The target is the small subunit of bacterial 3-isopropylmalate dehydratase, an enzyme of leucine biosynthesis; the chain shown may be only one domain of it. The binder is an antibody Fv, with its heavy chain written HC and its light chain LC. Residues are numbered sequentially along each chain as shown, not by an antibody scheme.

Target sequence: MMKGKAHCYPRDHINTDEIIPARYLNMDQERELAAHAMEDIDKTFVKKVNEGDFIVAGEDFGCGSSREHAVWALRGAGIRAVIAGSFARIFYRNCINNGFLAVECPEAVQKVHTGDSLTIDVKSGKILNETKQESYTFTPVPDFALQILESGGLMKTIIQKVKA

Starting binder, both chains: VH: QVHLQQSGAELLRPGTSVKMSCKASGYTFTDHFIGWTKQRPGHGLEWIGDIFPEDGFINYNEKFKGKATLTADKSSSTAYMQFSSLTSEDSAIYYCARIGIYEKGTFAMDYWGQGTSVTVSS VL: DIILTQDELSNPVTSGESVSISCRSSKSLLPLPGRSTLNWFLQRPGQSPQLLIYLISKRFSGVSDRFSGSGSGTDFTLEISRVKAEDVGVYYCQQDNNSPSTFGGGTKLEIK

Predicted structure:
Amino acid sequence: MMKGKAHCYPRDHINTDEIIPARYLNMDQERELAAHAMEDIDKTFVKKVNEGDFIVAGEDFGCGSSREHAVWALRGAGIRAVIAGSFARIFYRNCINNGFLAVECPEAVQKVHTGDSLTIDVKSGKILNETKQESYTFTPVPDFALQILESGGLMKTIIQKVKA
Amino acid sequence: QVHLQQSGAELLRPGTSVKMSCKASGYTFTDHFIGWTKQRPGHGLEWIGDIFPEDGFINYNEKFKGKATLTADKSSSTAYMQFSSLTSEDSAIYYCARIGIYEKGTFAMDYWGQGTSVTVSS
Amino acid sequence: DIILTQDELSNPVTSGESVSISCRSSKSLLPLPGRSTLNWFLQRPGQSPQLLIYLISKRFSGVSDRFSGSGSGTDFTLEISRVKAEDVGVYYCQQDNNSPSTFGGGTKLEIK
């Protein structure tokens, strides 16, 4: 069960340059990138976000370049998951590989507002909006992706399997 | 020039509530958080919370959740703080301040209002 | 919550001298590129606080170069060179690295 506040940017096609501007890609530390997360969309983003919070966005989130820096920036800022209408395929894969949750839930995108308190149950595929007393259903995460998320990323999952 | 004008002093009875205001001018009100602090002799400065007027997003100090309510009115460029269930411990000077945005994603209370004195008498 | 401790100055300061004001944090404030870890304010008698230093060492607009900030980890310092009568007041440090943001107890500067 993941709990946090929603930060809504209900625009389609938020690209990786908007998530983490290219001018910061010489940084390789997650926390350095985090200081600039979403900077070209909302300069106050890093002040709003607390550990465990969520982004809510429109269609095709993470389009553009395939850089993992976008996932690192969002995770480093404290974002636990992105809820979107849909994701660019490579961005979705980067989320799974880094143990970062990406949720497709068009209903939530239409109904959730910034500041809403959400609870996400990944196994049941439900989002509870505690602020509005609503719930939304999304397609449950496949078992292989769930294992990667629970282990904290692809590399950690491989290490666990080698030891077993 | 950035200016924050706060409402006048308040003398209140225990158990009542107060709503104080902070009117901003000289900058784009919706581009910056407004922060609130409490100053009481012997207890120093305490951060209460801050509000982003554009979307109404609020950070609260947990100590003041349920006690303080922050709001903002974009049309009047005015932020408000309401305190409920007043006690003598709420007697203090309350400041609002604009939170400026600086290099490397940093934030600071750069321009302060003159303060609102609240006295709760029993 | 992070506690910031500021020591008292033992005696009033002679005009023209230099003074150091310390701020110690109960938890290391790890500087991150792009994040403010520690700010300094002056509150003159009867006035509201005013920003002096942000991001540990950056002077706010219009602040004299007689003020400088430094430090890392748990130990931070505000230096005031050639102290003037206008510098009288209470100096506060503030951390905004961890929620809730907290202030030091203040250091009173007096001139004899």
């Amino acid at each position: 069960m993941m709990k946090g506040k929603a930060h809504c940017y209900p625009r389609d096609h938020i690209n990786t340059d908007e998530i983490i501007p290219a001018r910061y890609l010489n940084m390789d530390q997650e926390r350095e990138l985090a200081a600039h997360a979403m900077e070209d969309i909302d300069k106050t983003f890093v002040k709003k976000v607390n550990e465990g919070d969520f982004i809510v966005a429109g269609e095709d989130f993470g389009c553009g370049s395939s850089r993992e820096h976008a996932v690192w920036a969002l995770r480093g800022a404290g974002i636990r998951a992105v809820i979107a209408g849909s994701f660019a395929r490579i961005f979705y894969r980067n989320c799974i590989n880094n143990g970062f949750l990406a949720v497709e839930c068009p209903e939530a995108v239409q109904k959730v507002h910034t500041g809403d308190s959400l609870t996400i149950d990944v196994k049941s595929g439900k989002i509870l909006n505690e602020t509005k007393q609503e719930s939304y259903t999304f397609t449950p995460v496949p078992d292989f992706a769930l294992q990667i998320l629970e282990s904290g990323g692809l590399m950690k999952t491989i290490i666990q399997k080698v030891k077993a | 020039q950035v200016h924050l004008q706060q409402s006048g002093a308040e003398l209140l009875r225990p158990g009542t509530s107060v709503k104080m205001s902070c009117k901003a001018s000289g900058y784009t009100f919706t581009d910056h958080f407004i922060g609130w602090t409490k100053q009481r002799p012997g207890h120093g400065l305490e951060w209460i919370g801050d509000i982003f007027p554009e979307d109404g997003f609020i950070n609260y100090n947990e100590k003041f959740k349920g006690k303080a309510t922050l709001t903002a009115d974009k049309s009047s460029s005015t932020a408000y703080m309401q305190f409920s269930s007043l006690t003598s411990e709420d007697s203090a000077i309350y400041y609002c301040a604009r939170i400026g945005i600086y290099e490397k994603g940093t934030f600071a209370m750069d321009y302060w209002g003159q303060g609102t004195s609240v006295t709760v008498s029993s | 919550d992070i506690i910031l401790t500021q020591d008292e100055l033992s005696n009033p300061v002679t005009s023209g001298e230099s003074v150091s004001i310390s701020c110690r944090s109960s938890k290391s404030l790890l500087p991150l590129p792009g994040r403010s870890t520690l700010n300094w304010f002056l509150q003159r008698p009867g006035q509201s606080p005013q920003l002096l230093i942000y991001l540990i060492s950056k002077r706010f607009s219009g602040v004299s170069d007689r003020f400088s900030g430094s430090g890392s980890g748990t130990d931070f310092t505000l230096e005031i060179s050639r102290v003037k009568a206008e510098d009288v007041g209470v100096y506060y440090c503030q951390q905004d690295n961890n929620s809730p943001s907290t202030f030091g107890g203040g250091t009173k500067l007096e001139i004899k």

The site on the target combines short helical stretches (R31, A34 and A35; V46, K47 and K48; G76 and A77), strand residues K5 and H7, and loop residues D42 to T44, V49 to E51, G78 and T114. It is rich in lysine, with small or apolar residues between the charges.

In the starting model the heavy chain supplies most of the contacts. In CDR-H1, F33 lies against T44, K47 and K48. In CDR-H2, F52 covers T44 and K48, F57 reaches H7, K48 and T114, D50 and D55 form salt bridges with K47 and K48 respectively, and N59 hydrogen-bonds to the backbone of K47. In CDR-H3, I99 packs against K47, and F107 against T44, V46 and K47. From the light chain, L32 in CDR-L1 rests on R31.

The structures and the binding effects described here are all computed; none has been measured. Each trial is compared with the parent, meaning the best-ranked design up to that point.

Trial 1 makes three heavy-chain mutations, F33A in CDR-H1 with D50Q and F52H in CDR-H2. Together they are predicted to weaken affinity for the target greatly, and the parent stands. In the parent, F33 and F52 cover T44 and K48, with F33 also on K47, while D50 pairs with K47. The mutant gives no complex reliable enough to show what replaces these contacts. A likely contributor is the loss of apolar surface, since alanine is small and histidine more polar than phenylalanine, but the three effects cannot be separated.

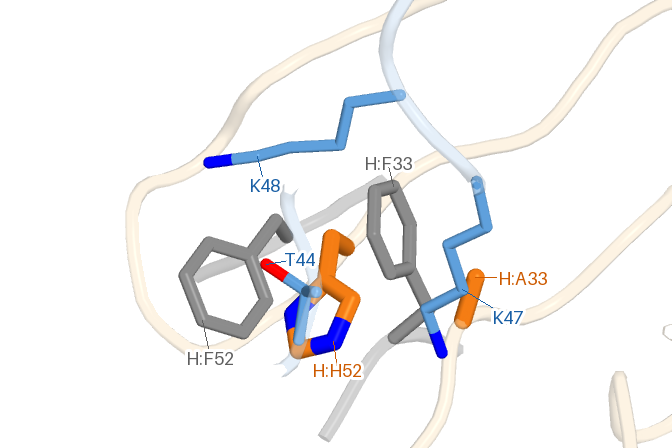
HC F33A and F52H near target residues T44, K47 and K48, with old side chains in gray, new ones in orange and the target's in blue. The close-ups each come from a single predicted structure, whose polar contacts are dashed; a bond that most other predictions lack is treated as absent in the text.

Trial 2 combines HC F33A, F52V and D55G. The mutant is modelled as binding the target far more loosely, so the parent is kept. The two phenylalanines again lose their rings, and D55, which pairs with K48 in the parent, becomes a glycine with no side chain to carry a charge. The model again fails to settle on a trustworthy complex. Less apolar cover and a missing salt bridge would both be expected to hurt, though the trial does not say which matters more.

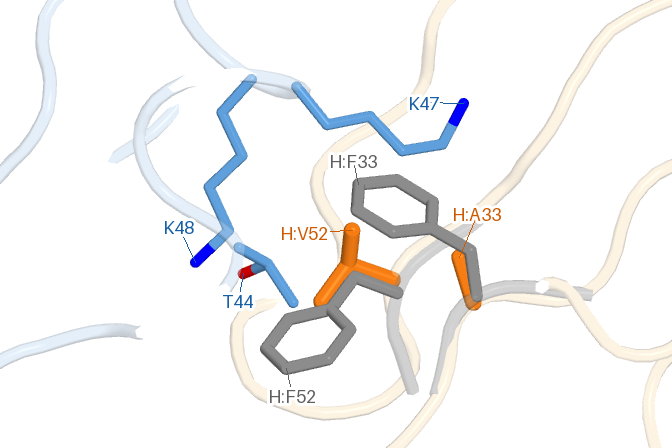
HC F33A and F52V, laid onto the parent's pose, near target residues T44, K47 and K48.

Trial 3 makes one mutation, LC G34A in CDR-L1. Within the binder, this change is predicted to increase affinity for the target, and the mutant becomes the parent. G34 only grazes target A35, whereas A34 packs against target V46 and A77. The probable reason is simple: alanine's methyl group offers a little apolar surface that glycine lacks. Elsewhere in the light chain, P31 now rests on R31, and D96 in CDR-L3 forms a salt bridge with K47.

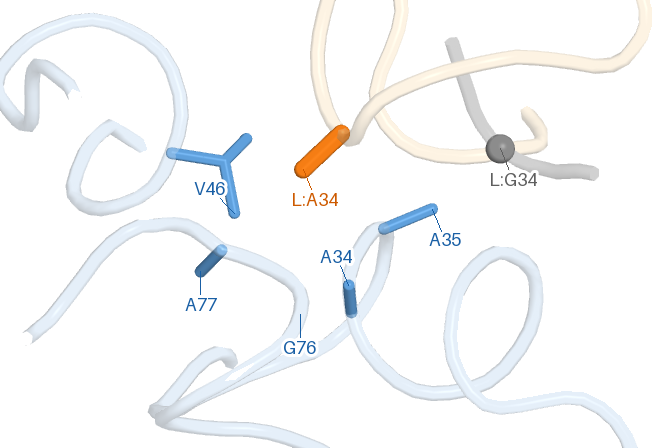
LC G34A near target residues A34, A35, V46, G76 and A77.

Trial 4 makes one mutation, HC F107Y in CDR-H3. It is predicted to weaken affinity for the target, and the parent stays. F107 packs against T44, V46 and K47. Y107 keeps only the packing on K47 and adds a hydrogen bond to the backbone of K43. The added hydroxyl makes the ring more polar, and the new hydrogen bond probably does not repay the lost packing on T44 and V46.

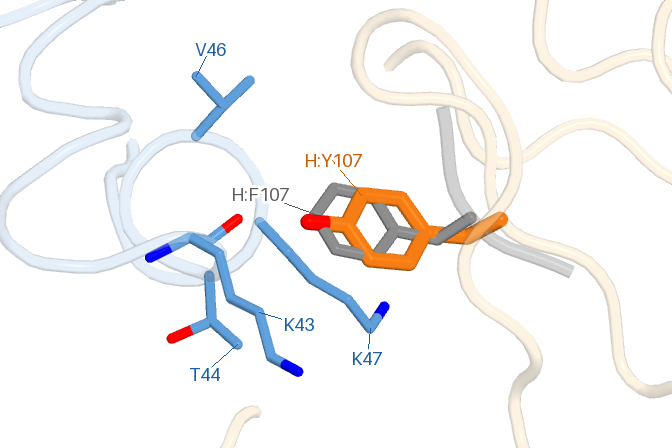
HC F107Y near target residues K43, T44, V46 and K47.

Trial 5 combines HC F33L, HC F57I and LC A34I. This version is computed to bind the target far more loosely, and none of the three is carried forward. L33 still meets T44 and K47 but loses K48. I57 keeps all its partners, H7, K48 and T114. I34 leaves V46 and A77 for E32, and LC P31 comes away from R31. HC N59 gains hydrogen bonds to N50 and to the backbone of K48, yet these do not rescue the design. Isoleucine's extra bulk may be what displaces LC 34, but the size of the drop cannot be assigned to any one mutation.

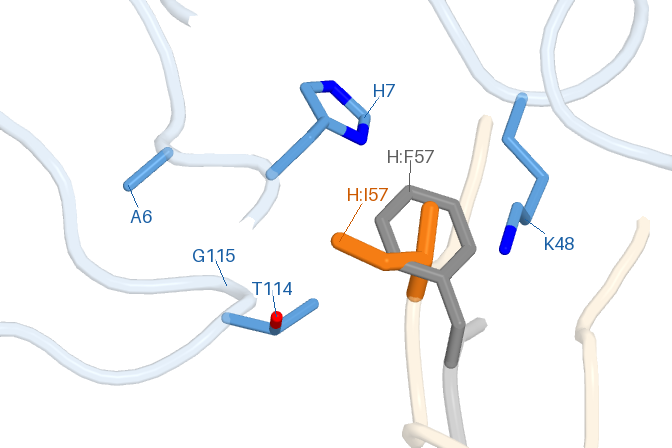
HC F57I near target residues A6, H7, K48, T114 and G115.

Trial 6 combines HC D50N, HC F57D and LC D96N. Within the binder, these changes are predicted to decrease affinity for the target greatly, and the parent remains. In the parent, D50 and LC D96 both form salt bridges with K47, and F57 packs against H7, K48 and T114. Asparagine has no charge, so neither salt bridge can persist, and D57 gives up a broad apolar ring. No dependable pose emerges to show the new contacts, and the shares of the three remain unknown.

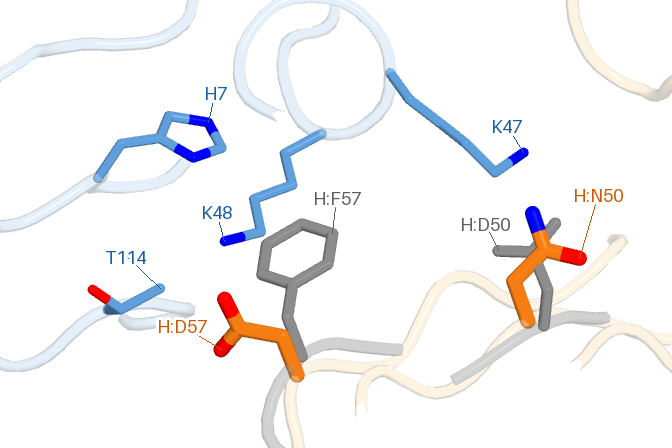
HC D50N and F57D, laid onto the parent's pose, near target residues H7, K47, K48 and T114.

Trial 7 pairs HC N59T with HC F107W. The pair is predicted to weaken affinity for the target greatly, leaving the parent in place. N59 makes only light contact with K47 and K48 in the parent, and T59 makes no lasting contact. The larger change is at 107: W107 packs against R93, away from the T44, V46 and K47 surface that F107 covers. The whole pose shifts, and LC P31 loses R31. Tryptophan may be too large for the place F107 occupies, although N59T is not tested separately.

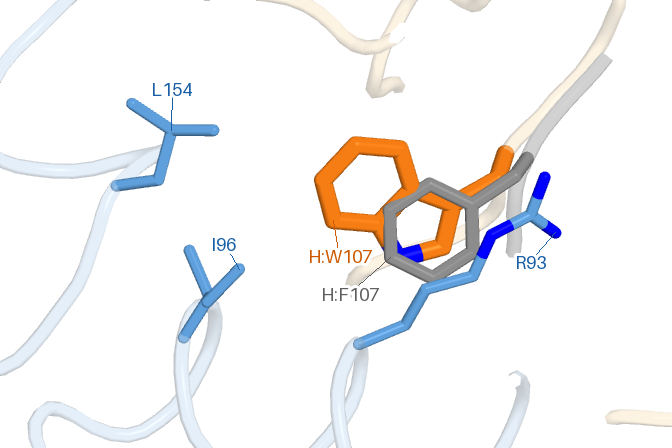
HC F107W near target residues R93, I96 and L154.

Trial 8 pairs HC F52Y with LC P33Q. The mutant is modelled as binding the target more tightly, and it becomes the parent. Y52 keeps its packing on T44 but loses K48, while Q33, in place of a proline without steady contact, lightly touches R31 and G76. The clearer gains are elsewhere: HC D31 forms a salt bridge with K43, HC I101 packs against K43, and LC R35 hydrogen-bonds to the backbone of V49. Tyrosine preserves the aromatic ring at 52, but neither mutation can be credited alone.

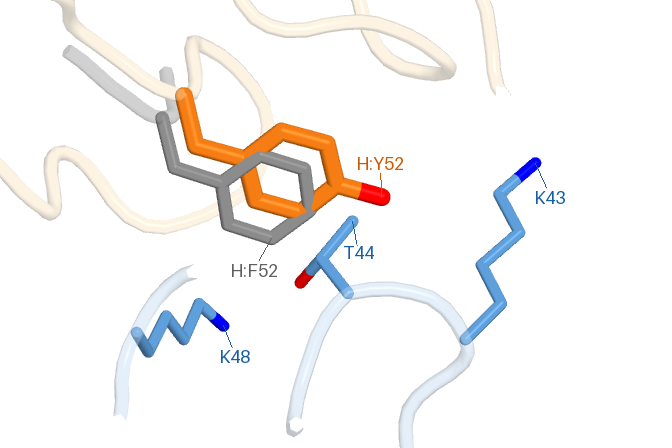
HC F52Y near target residues K43, T44 and K48.

Trial 9 makes one mutation, LC S99N in CDR-L3. Within the binder, this change is predicted to leave affinity for the target about the same, so the parent is retained. S99 only brushes N50, and N99 finds no steady partner. Little contact is exchanged for little, which fits the flat result.

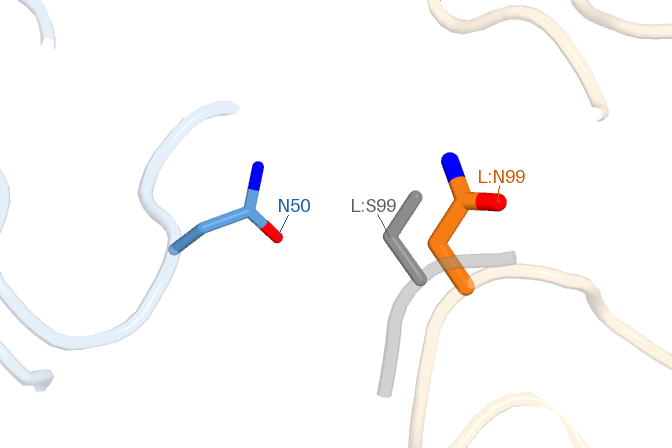
LC S99N near target residue N50.

Trial 10 pairs HC I101D with LC R35Y. Together they are predicted to weaken affinity for the target greatly, and the parent holds. R35 hydrogen-bonds to the backbone of V46 and V49 and packs against V46 and K47; Y35 has only a faint contact with E32. D101 keeps just a trace of the packing on K43, and the salt bridge between HC D31 and K43 disappears. Losing the long, polar arginine probably costs much of the light chain's hold, but I101D may contribute too.

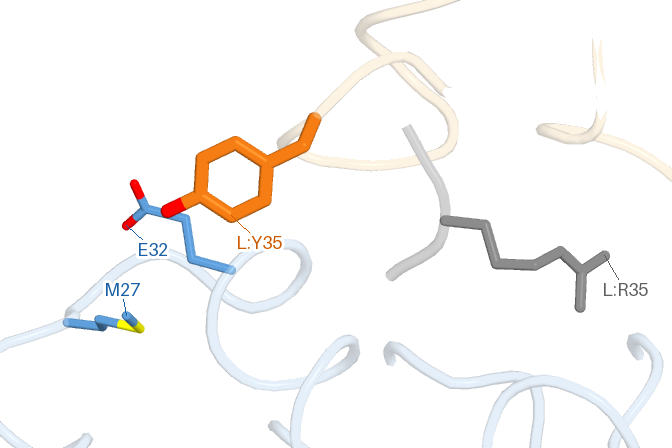
LC R35Y near target residues M27 and E32.

Trial 11 pairs LC S36N with LC S99N. The mutant is computed to bind the target about as well as the parent, which is not replaced. Position 36 has no steady target contact before or after. N99 now hydrogen-bonds to N50, while LC R35 loses its hydrogen bond to the backbone of V49. The gain and the loss may roughly cancel.

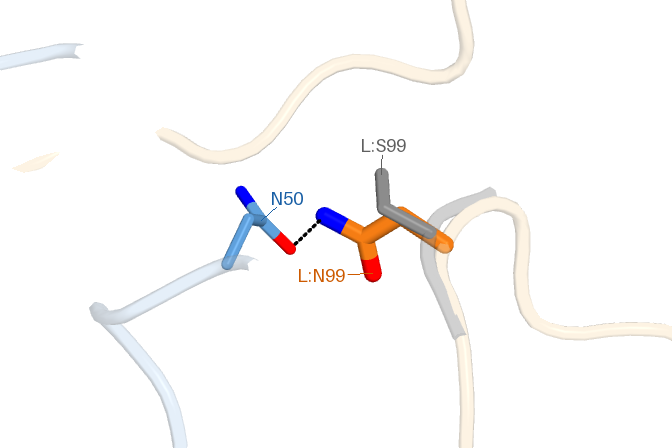
LC S99N, from the pair with S36N, near target residue N50.

Trial 12 combines HC F57Y, LC A34R and LC R35S. Within the binder, these changes are predicted to decrease affinity for the target, and the parent stays. Y57 keeps the packing on H7, K48 and T114 and adds a hydrogen bond to the backbone of K48. LC R34 hydrogen-bonds to the backbone of A77 and packs there, but gives up target A34 and V46. S35 makes no steady contact, so everything R35 does at V46, K47 and V49 is gone. Serine is probably too short to replace arginine, though the three mutations are not separated.

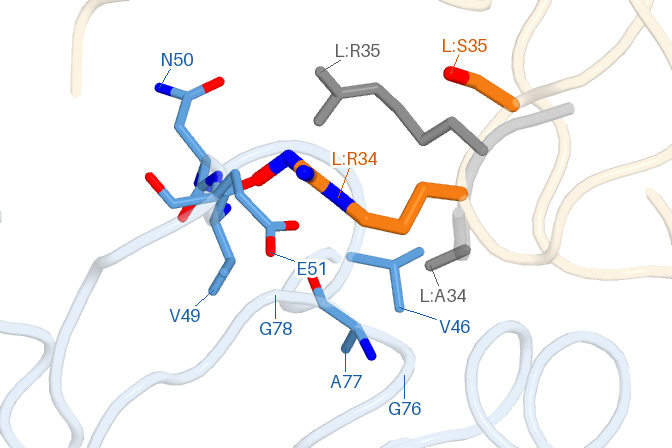
LC A34R and R35S near target residues V46, V49, N50, E51, G76, A77 and G78.

Trial 13 combines HC D50L, HC N59F and LC S99N. Together they are predicted to improve affinity for the target, and the mutant becomes the parent. L50 replaces the salt bridge to K47 with packing against the same lysine. F59 lightly touches N50 in place of N59's slight contact with K47 and K48. N99 hydrogen-bonds to K47, including its backbone, and N99's own backbone hydrogen-bonds to N50. LC Q33 now packs against E51, and LC A34 against target A35. Against this, HC I99 loses K47, and LC R35 sits close to K47's like charge. Leucine can pack along the apolar part of lysine's side chain, a plausible help, but the gain belongs to the set.

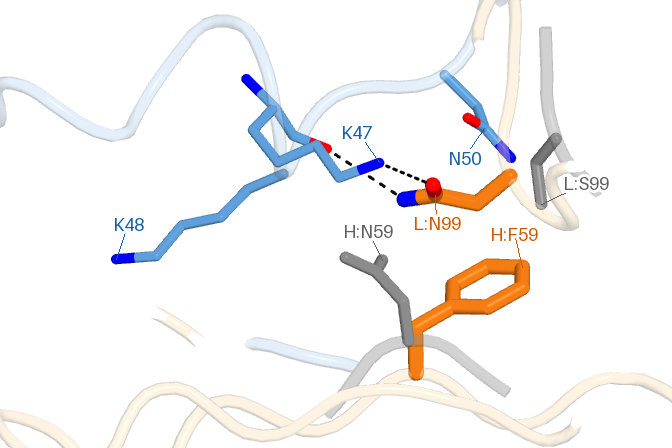
HC N59F and LC S99N near target residues K47, K48 and N50.

Trial 14 makes one mutation, HC I99Q in CDR-H3. The mutant is modelled as binding the target far more loosely, and the parent is unchanged. I99 has no steady target contact in this parent, and the mutant yields no pose firm enough to interpret. The contacts therefore do not explain the drop. Glutamine is more polar than isoleucine, so a disturbed loop is possible, but that is only a guess.

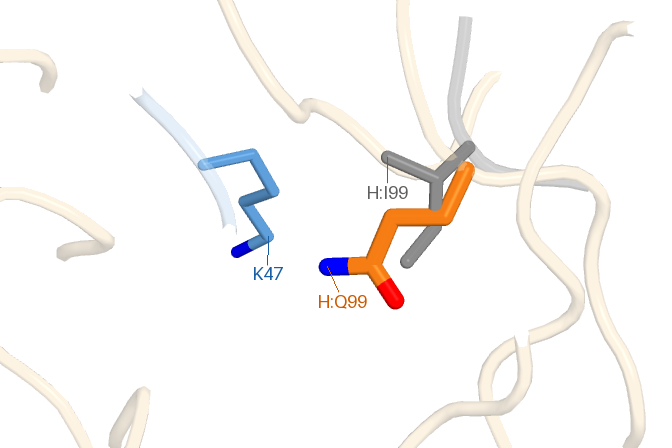
HC I99Q, laid onto the parent's pose, near target residue K47.

Trial 15 makes one mutation, HC Y52T in CDR-H2. Within the binder, this change is predicted to decrease affinity for the target greatly, and the parent is kept. Y52 packs against T44; for T52 the model offers no reliable contacts. Threonine is small and has no aromatic ring, so it probably cannot cover T44 in the same way.

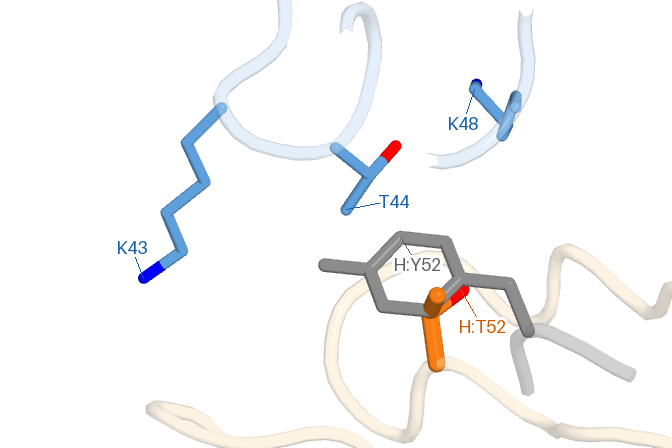
HC Y52T near target residues K43, T44 and K48.

Trial 16 makes one mutation, HC F33W in CDR-H1. It is predicted to weaken affinity for the target greatly, and the parent stands. W33 still packs against T44 and K47 but loses K48. Other contacts go as well: the salt bridges from HC D31 to K43 and from HC D55 to K48, and HC F57's packing on H7. HC K104 gains contact with R31, which does not make up for them. Tryptophan's larger size probably disturbs the neighboring contacts.

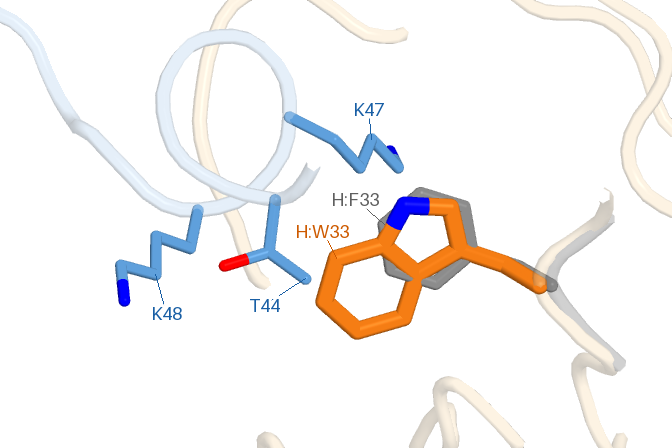
HC F33W near target residues T44, K47 and K48.

The best design overall is the one from trial 13, predicted to bind far more tightly than the starting binder. It carries HC D50L, F52Y and N59F with LC P33Q, G34A and S99N.

Final binder, both chains: VH: QVHLQQSGAELLRPGTSVKMSCKASGYTFTDHFIGWTKQRPGHGLEWIGLIYPEDGFIFYNEKFKGKATLTADKSSSTAYMQFSSLTSEDSAIYYCARIGIYEKGTFAMDYWGQGTSVTVSS VL: DIILTQDELSNPVTSGESVSISCRSSKSLLPLQARSTLNWFLQRPGQSPQLLIYLISKRFSGVSDRFSGSGSGTDFTLEISRVKAEDVGVYYCQQDNNNPSTFGGGTKLEIK

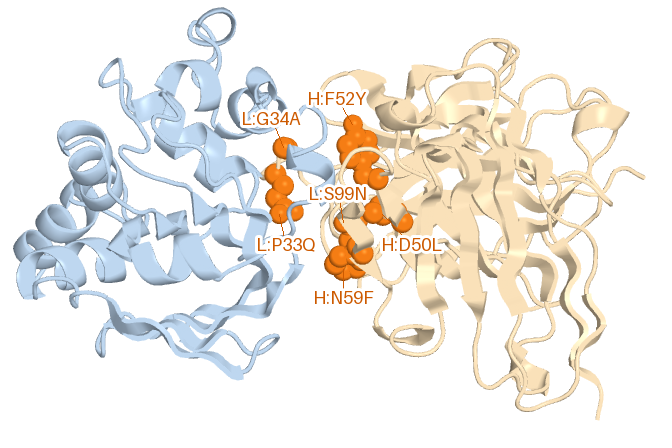
The whole final complex, with the target in pale blue, the binder in pale orange and the side chains that differ from the start as orange spheres.

What this target wants, as far as the predictions show, is a heavy chain that lays aromatic rings over T44, K47 and K48. They favor phenylalanine at HC 33, where tryptophan alone fails and alanine and leucine appear only in losing sets. At HC 52 they favor an aromatic ring: tyrosine belongs to an improving pair, and threonine alone fails. At HC 107 phenylalanine is preferred, since tyrosine alone is worse and tryptophan fares badly alongside N59T. HC F57 is also best left alone, although its replacements were never tested singly.

Charge helps selectively. HC D31 and D55 and LC D96 pair with K43, K48 and K47 in the final model and are worth keeping. An acid at HC 50 is not essential, because leucine there is part of an improving set. HC I99 should stay, for reasons the contacts do not reveal.

On the light chain, the predictions favor a small apolar alanine at 34, the one position where a single mutation brings a gain; isoleucine and arginine there occur only in losing sets. They also favor arginine at 35, whose side chain hydrogen-bonds to the backbone of V46, K47 and V49. Asparagine at 99 is neutral alone and useful, if at all, only in company. The changes to avoid are those that shrink or overfill the aromatic positions, or remove LC R35.